# Mutating a nanobody against an Enterobacterales fimbrial protein

The target is a fimbrial protein from Enterobacterales.

Target sequence: MSDDDTQKKIYLSGLRFSSIETLGRSDMQPFKLDIMDCSTMALNKTIKITLNTQNIETHNGINYLKTTGESNVLLALTDSRGKELELNTTIDVSTVTESGKGSVNTLLFGVYAQKPFSTRLKTGGFSSTVTFNLDYQ

Starting nanobody, numbered sequentially along the chain: QVQLVESGGGLVQSGDSLRLSCTASGRTFSIALMGWYRQAPGKRRELVADIYSNGNTDYADSVKGRFTISRDNTKDTVYLQMNSLKPEDTAVYYCNAFVFGEPPGYWGKGTQVTVSS

Every structure and every effect on binding here is a computer model's prediction, not a measurement.

## Design 1: L33N

Swapping the nanobody's CDR1 Leu33 for a polar asparagine scores below the starting sequence, our first parent. Neither version docks reliably, so there are no trustworthy contacts to explain the drop.

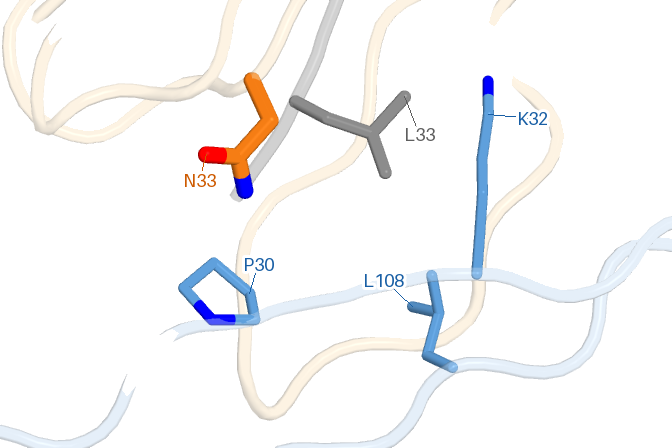
L33N near target Pro30, Lys32 and Leu108, with the old side chain gray, the new one orange and target residues blue. Each close-up shows one of several predicted models, with close polar atoms joined by dashes; only those that persist from model to model count as bonds in the text.

## Design 2: D50E and P104Y

D50E lengthens an acidic side chain in CDR2, and P104Y replaces a CDR3 proline with an aromatic residue. The pair comes out behind in the prediction. The binder's placement stays uncertain, and neither mutation can be singled out.

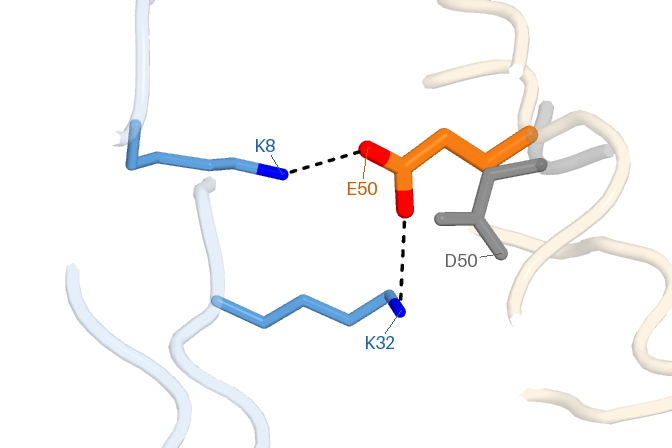
D50E beside target Lys8 and Lys32.

## Design 3: Y52K and N54S

Two CDR2 mutations, Y52K and N54S, are together expected to hurt. One trades a ring for a positive charge and the other shortens a polar side chain, but the model still cannot settle on a binding mode.

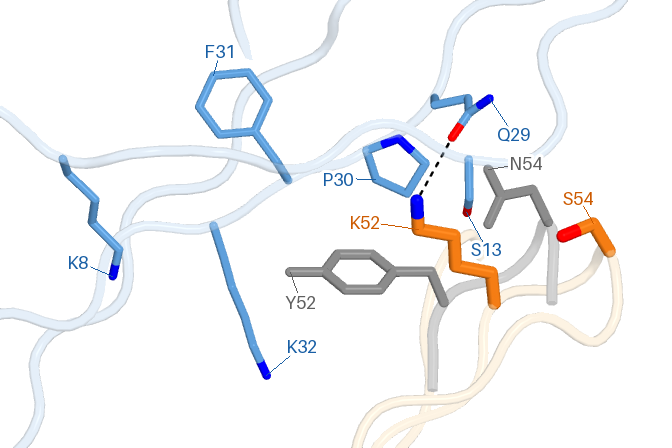
Y52K and N54S with target Ser13, Gln29, Pro30 and their neighbors.

## Design 4: G101L

Putting leucine in place of CDR3 Gly101 is predicted to diminish binding. Losing a glycine restricts the shapes a loop can take, though without a dependable complex that explanation is a guess.

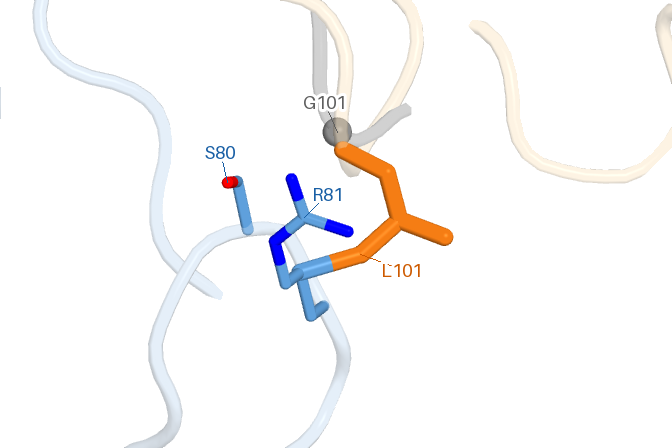
G101L next to target Ser80 and Arg81.

## Design 5: Y52S

Y52S cuts the CDR2 tyrosine down to a small serine and scores below the parent. The docking remains too uncertain to say why.

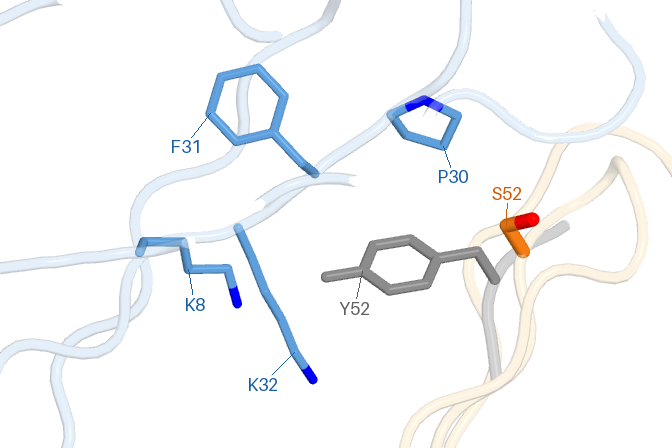
Y52S with target Lys8, Pro30, Phe31 and Lys32.

## Design 6: L33V and D50Y

L33V shortens a hydrophobic side chain in CDR1, while D50Y turns a CDR2 acid into a bulky aromatic. The combination falls behind in the prediction, again with no reliable interface to interpret.

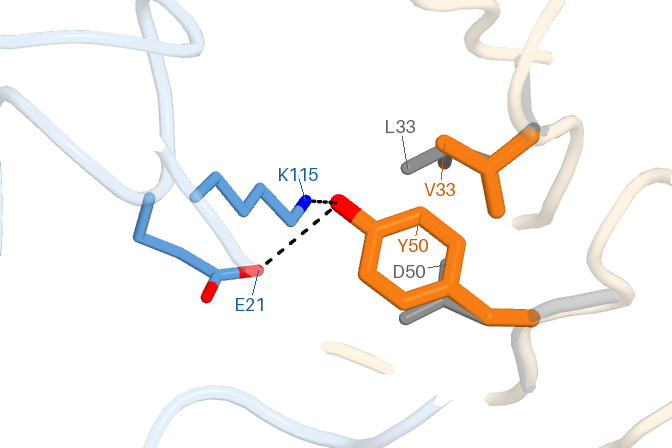
D50Y and L33V with target Glu21 and Lys115, the old binder overlaid on the new pose.

## Design 7: Y52R and F100V

Pairing Y52R in CDR2 with F100V in CDR3 is expected to hurt binding. Two aromatic rings go at once and the placement is still unresolved, so the cause is unclear. The starting sequence remains the parent.

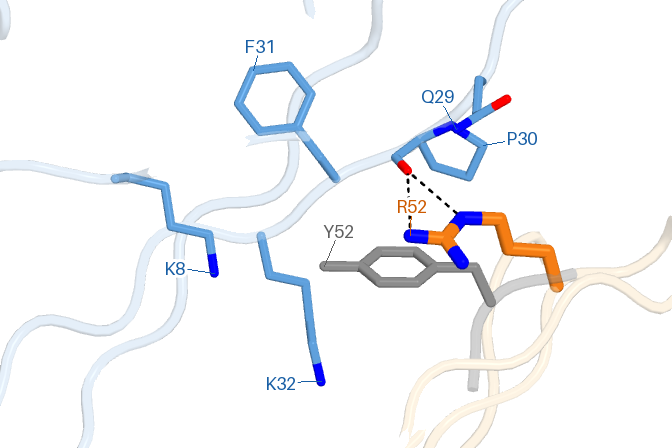
Y52R near target Lys8 and the stretch from Gln29 to Lys32.

## Design 8: F100W

F100W enlarges the aromatic side chain in CDR3 and comes out ahead in the prediction. For the first time, the nanobody has a well-defined position on the target.

Binder Trp100 rests against target Met28, Pro30, Ser80, Leu108, Phe109 and Gly110, a mostly nonpolar patch assembled from separate stretches of the chain. Tryptophan's double ring probably spans this patch better than phenylalanine's single ring, giving the loop an anchor. This design becomes the parent.

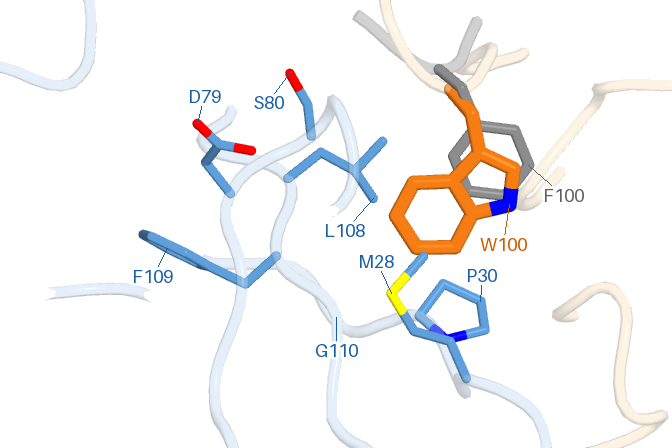
F100W among target Met28, Pro30, Ser80, Leu108, Phe109 and Gly110.

## Design 9: Y52L and F98L

Two aromatics become leucines, with Y52L in CDR2 and F98L in CDR3. The design scores far above the parent.

Both positions keep their partners: binder Leu52 lies against target Pro30 and Phe31, and binder Leu98 against target Thr106. The nanobody as a whole shifts, however. Its Asp58 forms a salt bridge with target Lys32, its Arg44 hydrogen-bonds to the backbone of target Lys101, and its Asn54 meets target Pro30. In exchange, binder Tyr37 loses hydrogen bonds to target Lys32 and Asp34, and the backbone of binder Gly42 loses its bond to target Lys101.

Smaller side chains may let the surfaces seat more comfortably, though the credit cannot be divided between the mutations. Both carry forward.

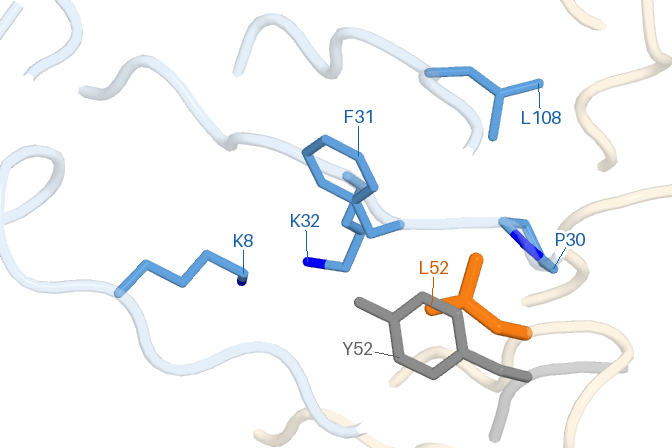
Y52L with target Pro30, Phe31, Lys32 and Leu108.

## Design 10: G101P

Proline at CDR3 position 101 is predicted to diminish binding. In the parent, binder Gly101 makes a backbone-to-backbone hydrogen bond with target Ser80, and its backbone also bonds to target Arg81.

The proline's backbone still bonds to Ser80, but the pairing between main chains is gone, and Arg81 is left with only a packing contact. Proline is rigid and has no backbone NH, so it plausibly cannot reproduce glycine's geometry. Gly101 stays.

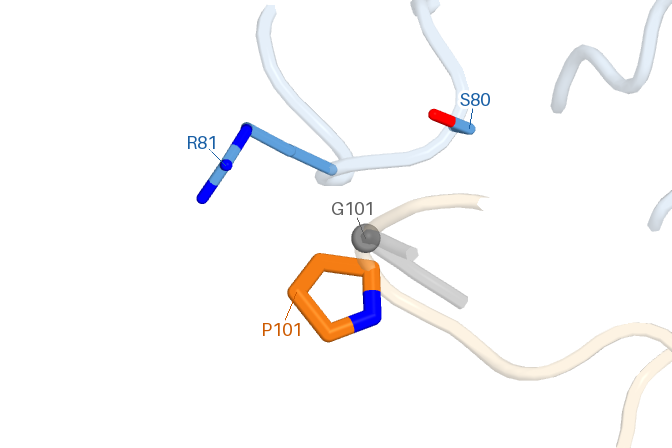
G101P beside target Ser80 and Arg81.

## Design 11: N54S and W100L

With N54S in CDR2 and W100L in CDR3, the design comes out far behind in the prediction.

Binder Asn54 hydrogen-bonds to target Gln29 and leans on Pro30, whereas the shorter serine only grazes target Ser13 and Gln29. Of the tryptophan's whole patch, binder Leu100 keeps only target Ser80. A new contact between binder Ala32 and target Pro30 apparently cannot compensate. Either mutation could drive the loss, and neither is kept.

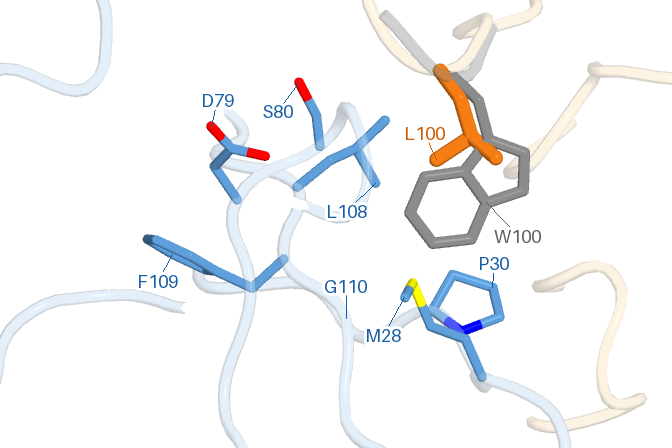
W100L with target Met28, Pro30, Ser80, Leu108, Phe109 and Gly110.

## Design 12: N54F

N54F, alone in CDR2, is expected to hurt badly. The phenylalanine lies against target Gln29 and Pro30, and binder Ala32 also reaches Pro30, but the hydrogen bond to Gln29 disappears. A glutamine's amide favors polar partners, so a bulky nonpolar ring is probably a poor trade here. The parent keeps Asn54.

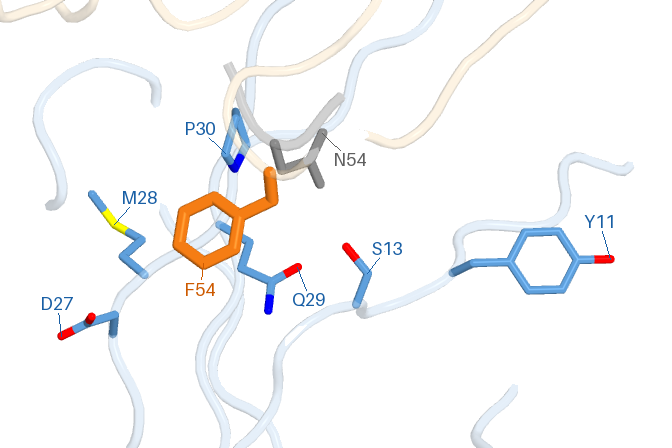
N54F near target Ser13, Met28, Gln29 and Pro30.

## Design 13: L33I

L33I merely moves a branch in a CDR1 side chain, yet it is predicted to boost binding greatly. Where binder Leu33 touches only target Lys32, Ile33 also reaches Pro30, Phe31 and Leu108.

The nanobody shifts again. Its Ala32 settles onto target Pro30, and its Tyr37 regains hydrogen bonds to target Lys32 and Asp34. The contacts that binder Arg44, Asn54 and Asp58 picked up in design 9 are lost.

Isoleucine branches closer to the backbone than leucine, which likely puts its bulk where the target's strands can meet it. With size and polarity essentially unchanged, shape is the natural explanation. This is the new parent.

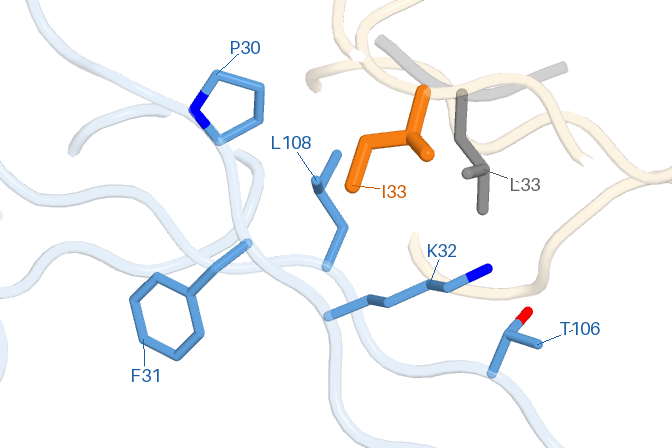
L33I with target Pro30, Phe31, Lys32, Thr106 and Leu108.

## Design 14: W100T

Shrinking CDR3 Trp100 to threonine scores below the parent. Binder Thr100 touches target Ser80 and Arg81 but gives up the nonpolar patch. Binder Asn54 also loses its hydrogen bond to target Gln29, and binder Gly101 trades its main-chain pairing with target Ser80 for a different bond to that residue.

Because this mutation comes alone, it supports the idea that the large ring holds the surrounding interface in place. Trp100 is retained.

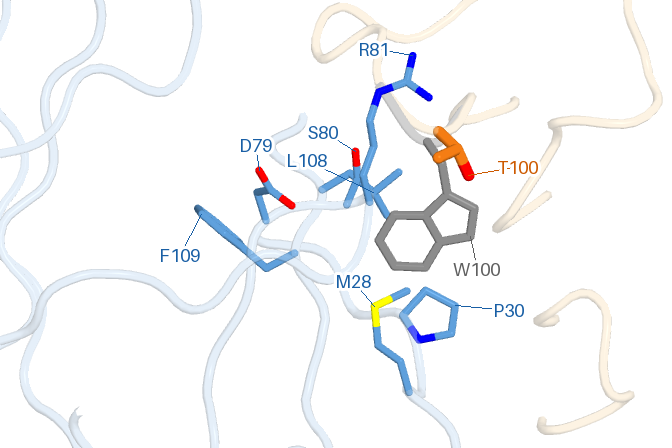
W100T among target Met28, Pro30, Ser80, Arg81, Leu108 and Phe109.

## Design 15: L52F

L52F returns a ring to CDR2 and scores about level with the parent. Binder Leu52 touches target Gln29 and Pro30, while the phenylalanine keeps only Pro30.

Elsewhere, binder Arg45 and Asn96 gain hydrogen bonds to target Gly102 and Thr106 respectively, and binder Leu98 reaches target Leu107. On the other side of the ledger, binder Gly42, Arg44 and Arg45 let go of target Lys101, Asp37 and Glu98. These changes may roughly cancel, and the parent stands.

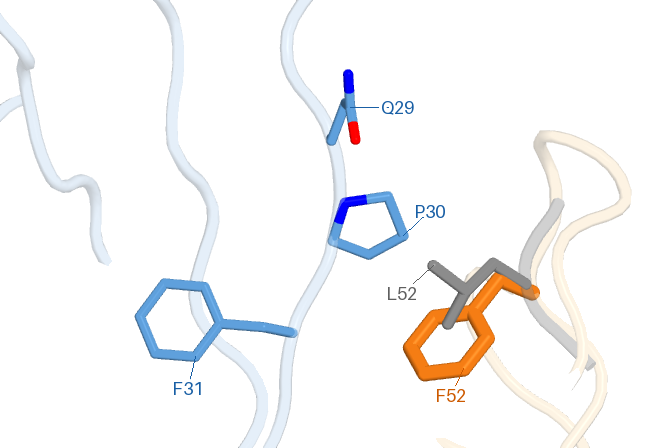
L52F beside target Gln29, Pro30 and Phe31.

## Design 16: V99I and P104R

Two CDR3 mutations, V99I and P104R, leave the prediction essentially unchanged. Binder residue 99 only brushes target Leu108 with either side chain. Binder Pro104 rests on target Thr97, whereas the arginine just skims Ser94, Thr97 and Thr106. New contacts from binder Asn96 and Trp107 to target Thr106 may offset that looser fit. Neither mutation is adopted.

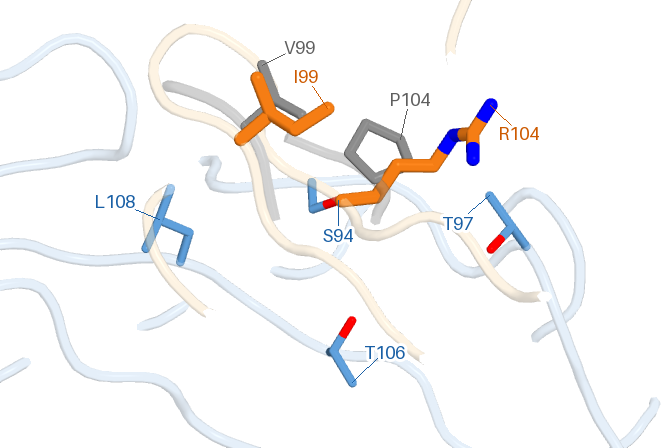
P104R and V99I with target Ser94, Thr97, Thr106 and Leu108.

## Design 17: L52R

L52R brings a positive charge into CDR2 and is expected neither to help nor to hurt. The arginine keeps the contact with target Pro30, loses Gln29 and forms no salt bridge. Its aliphatic stem may be enough to stand in for leucine. The parent is unchanged.

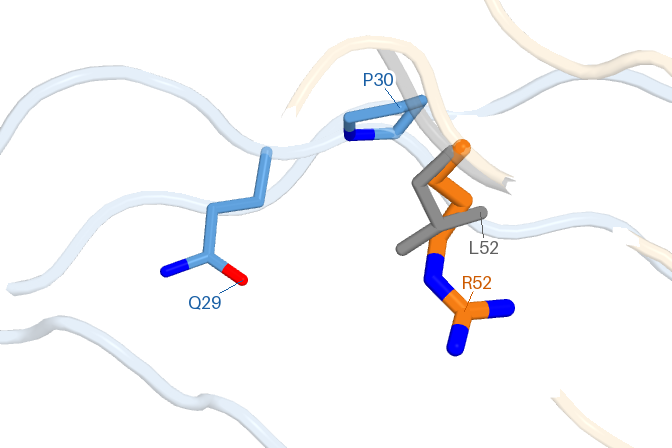
L52R next to target Gln29 and Pro30.

## What this target wants from a binder

The best design is design 13, which carries L33I, Y52L, F98L and F100W. It scores far above the start and has a confidently predicted interface.

Its sequence: QVQLVESGGGLVQSGDSLRLSCTASGRTFSIAIMGWYRQAPGKRRELVADILSNGNTDYADSVKGRFTISRDNTKDTVYLQMNSLKPEDTAVYYCNALVWGEPPGYWGKGTQVTVSS

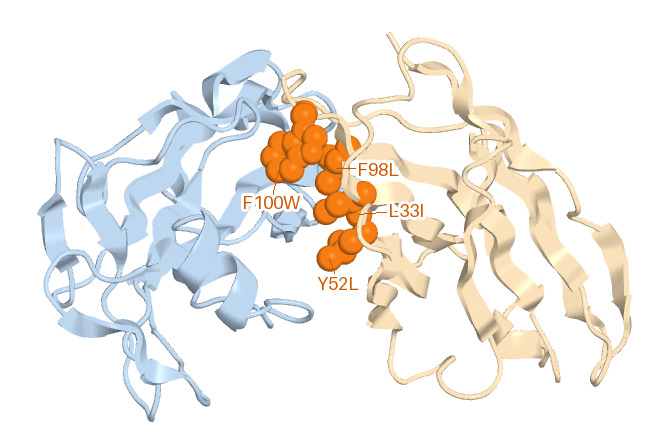
The whole final complex, with the target pale blue, the binder pale orange and the side chains that differ from the start as orange spheres.

The predictions favor a nonpolar core built around target Pro30 and Leu108. On the binder, that means a broad tryptophan at position 100 and a branched isoleucine at 33, each supported by a single mutation, with Ala32 and Leu98 alongside. Leucines at 52 and 98 are favored as a pair, although in the final setting position 52 takes phenylalanine or arginine about equally well.

Around that core, the predictions favor a polar asparagine at binder position 54 to hydrogen-bond with target Gln29, and glycine at 101 to pair with the backbone of target Ser80. Binder Asp50 forms a salt bridge with target Lys32, though it is never mutated alone. The framework adds contacts that no design tests directly: binder Tyr37 bonds to target Lys32 and Asp34, while binder Arg44 and Arg45 pair with target Asp37 and Glu98.

The binder changes that the predictions disfavor are shrinking Trp100, putting a nonpolar ring at position 54, and replacing Gly101 with a rigid or bulky residue.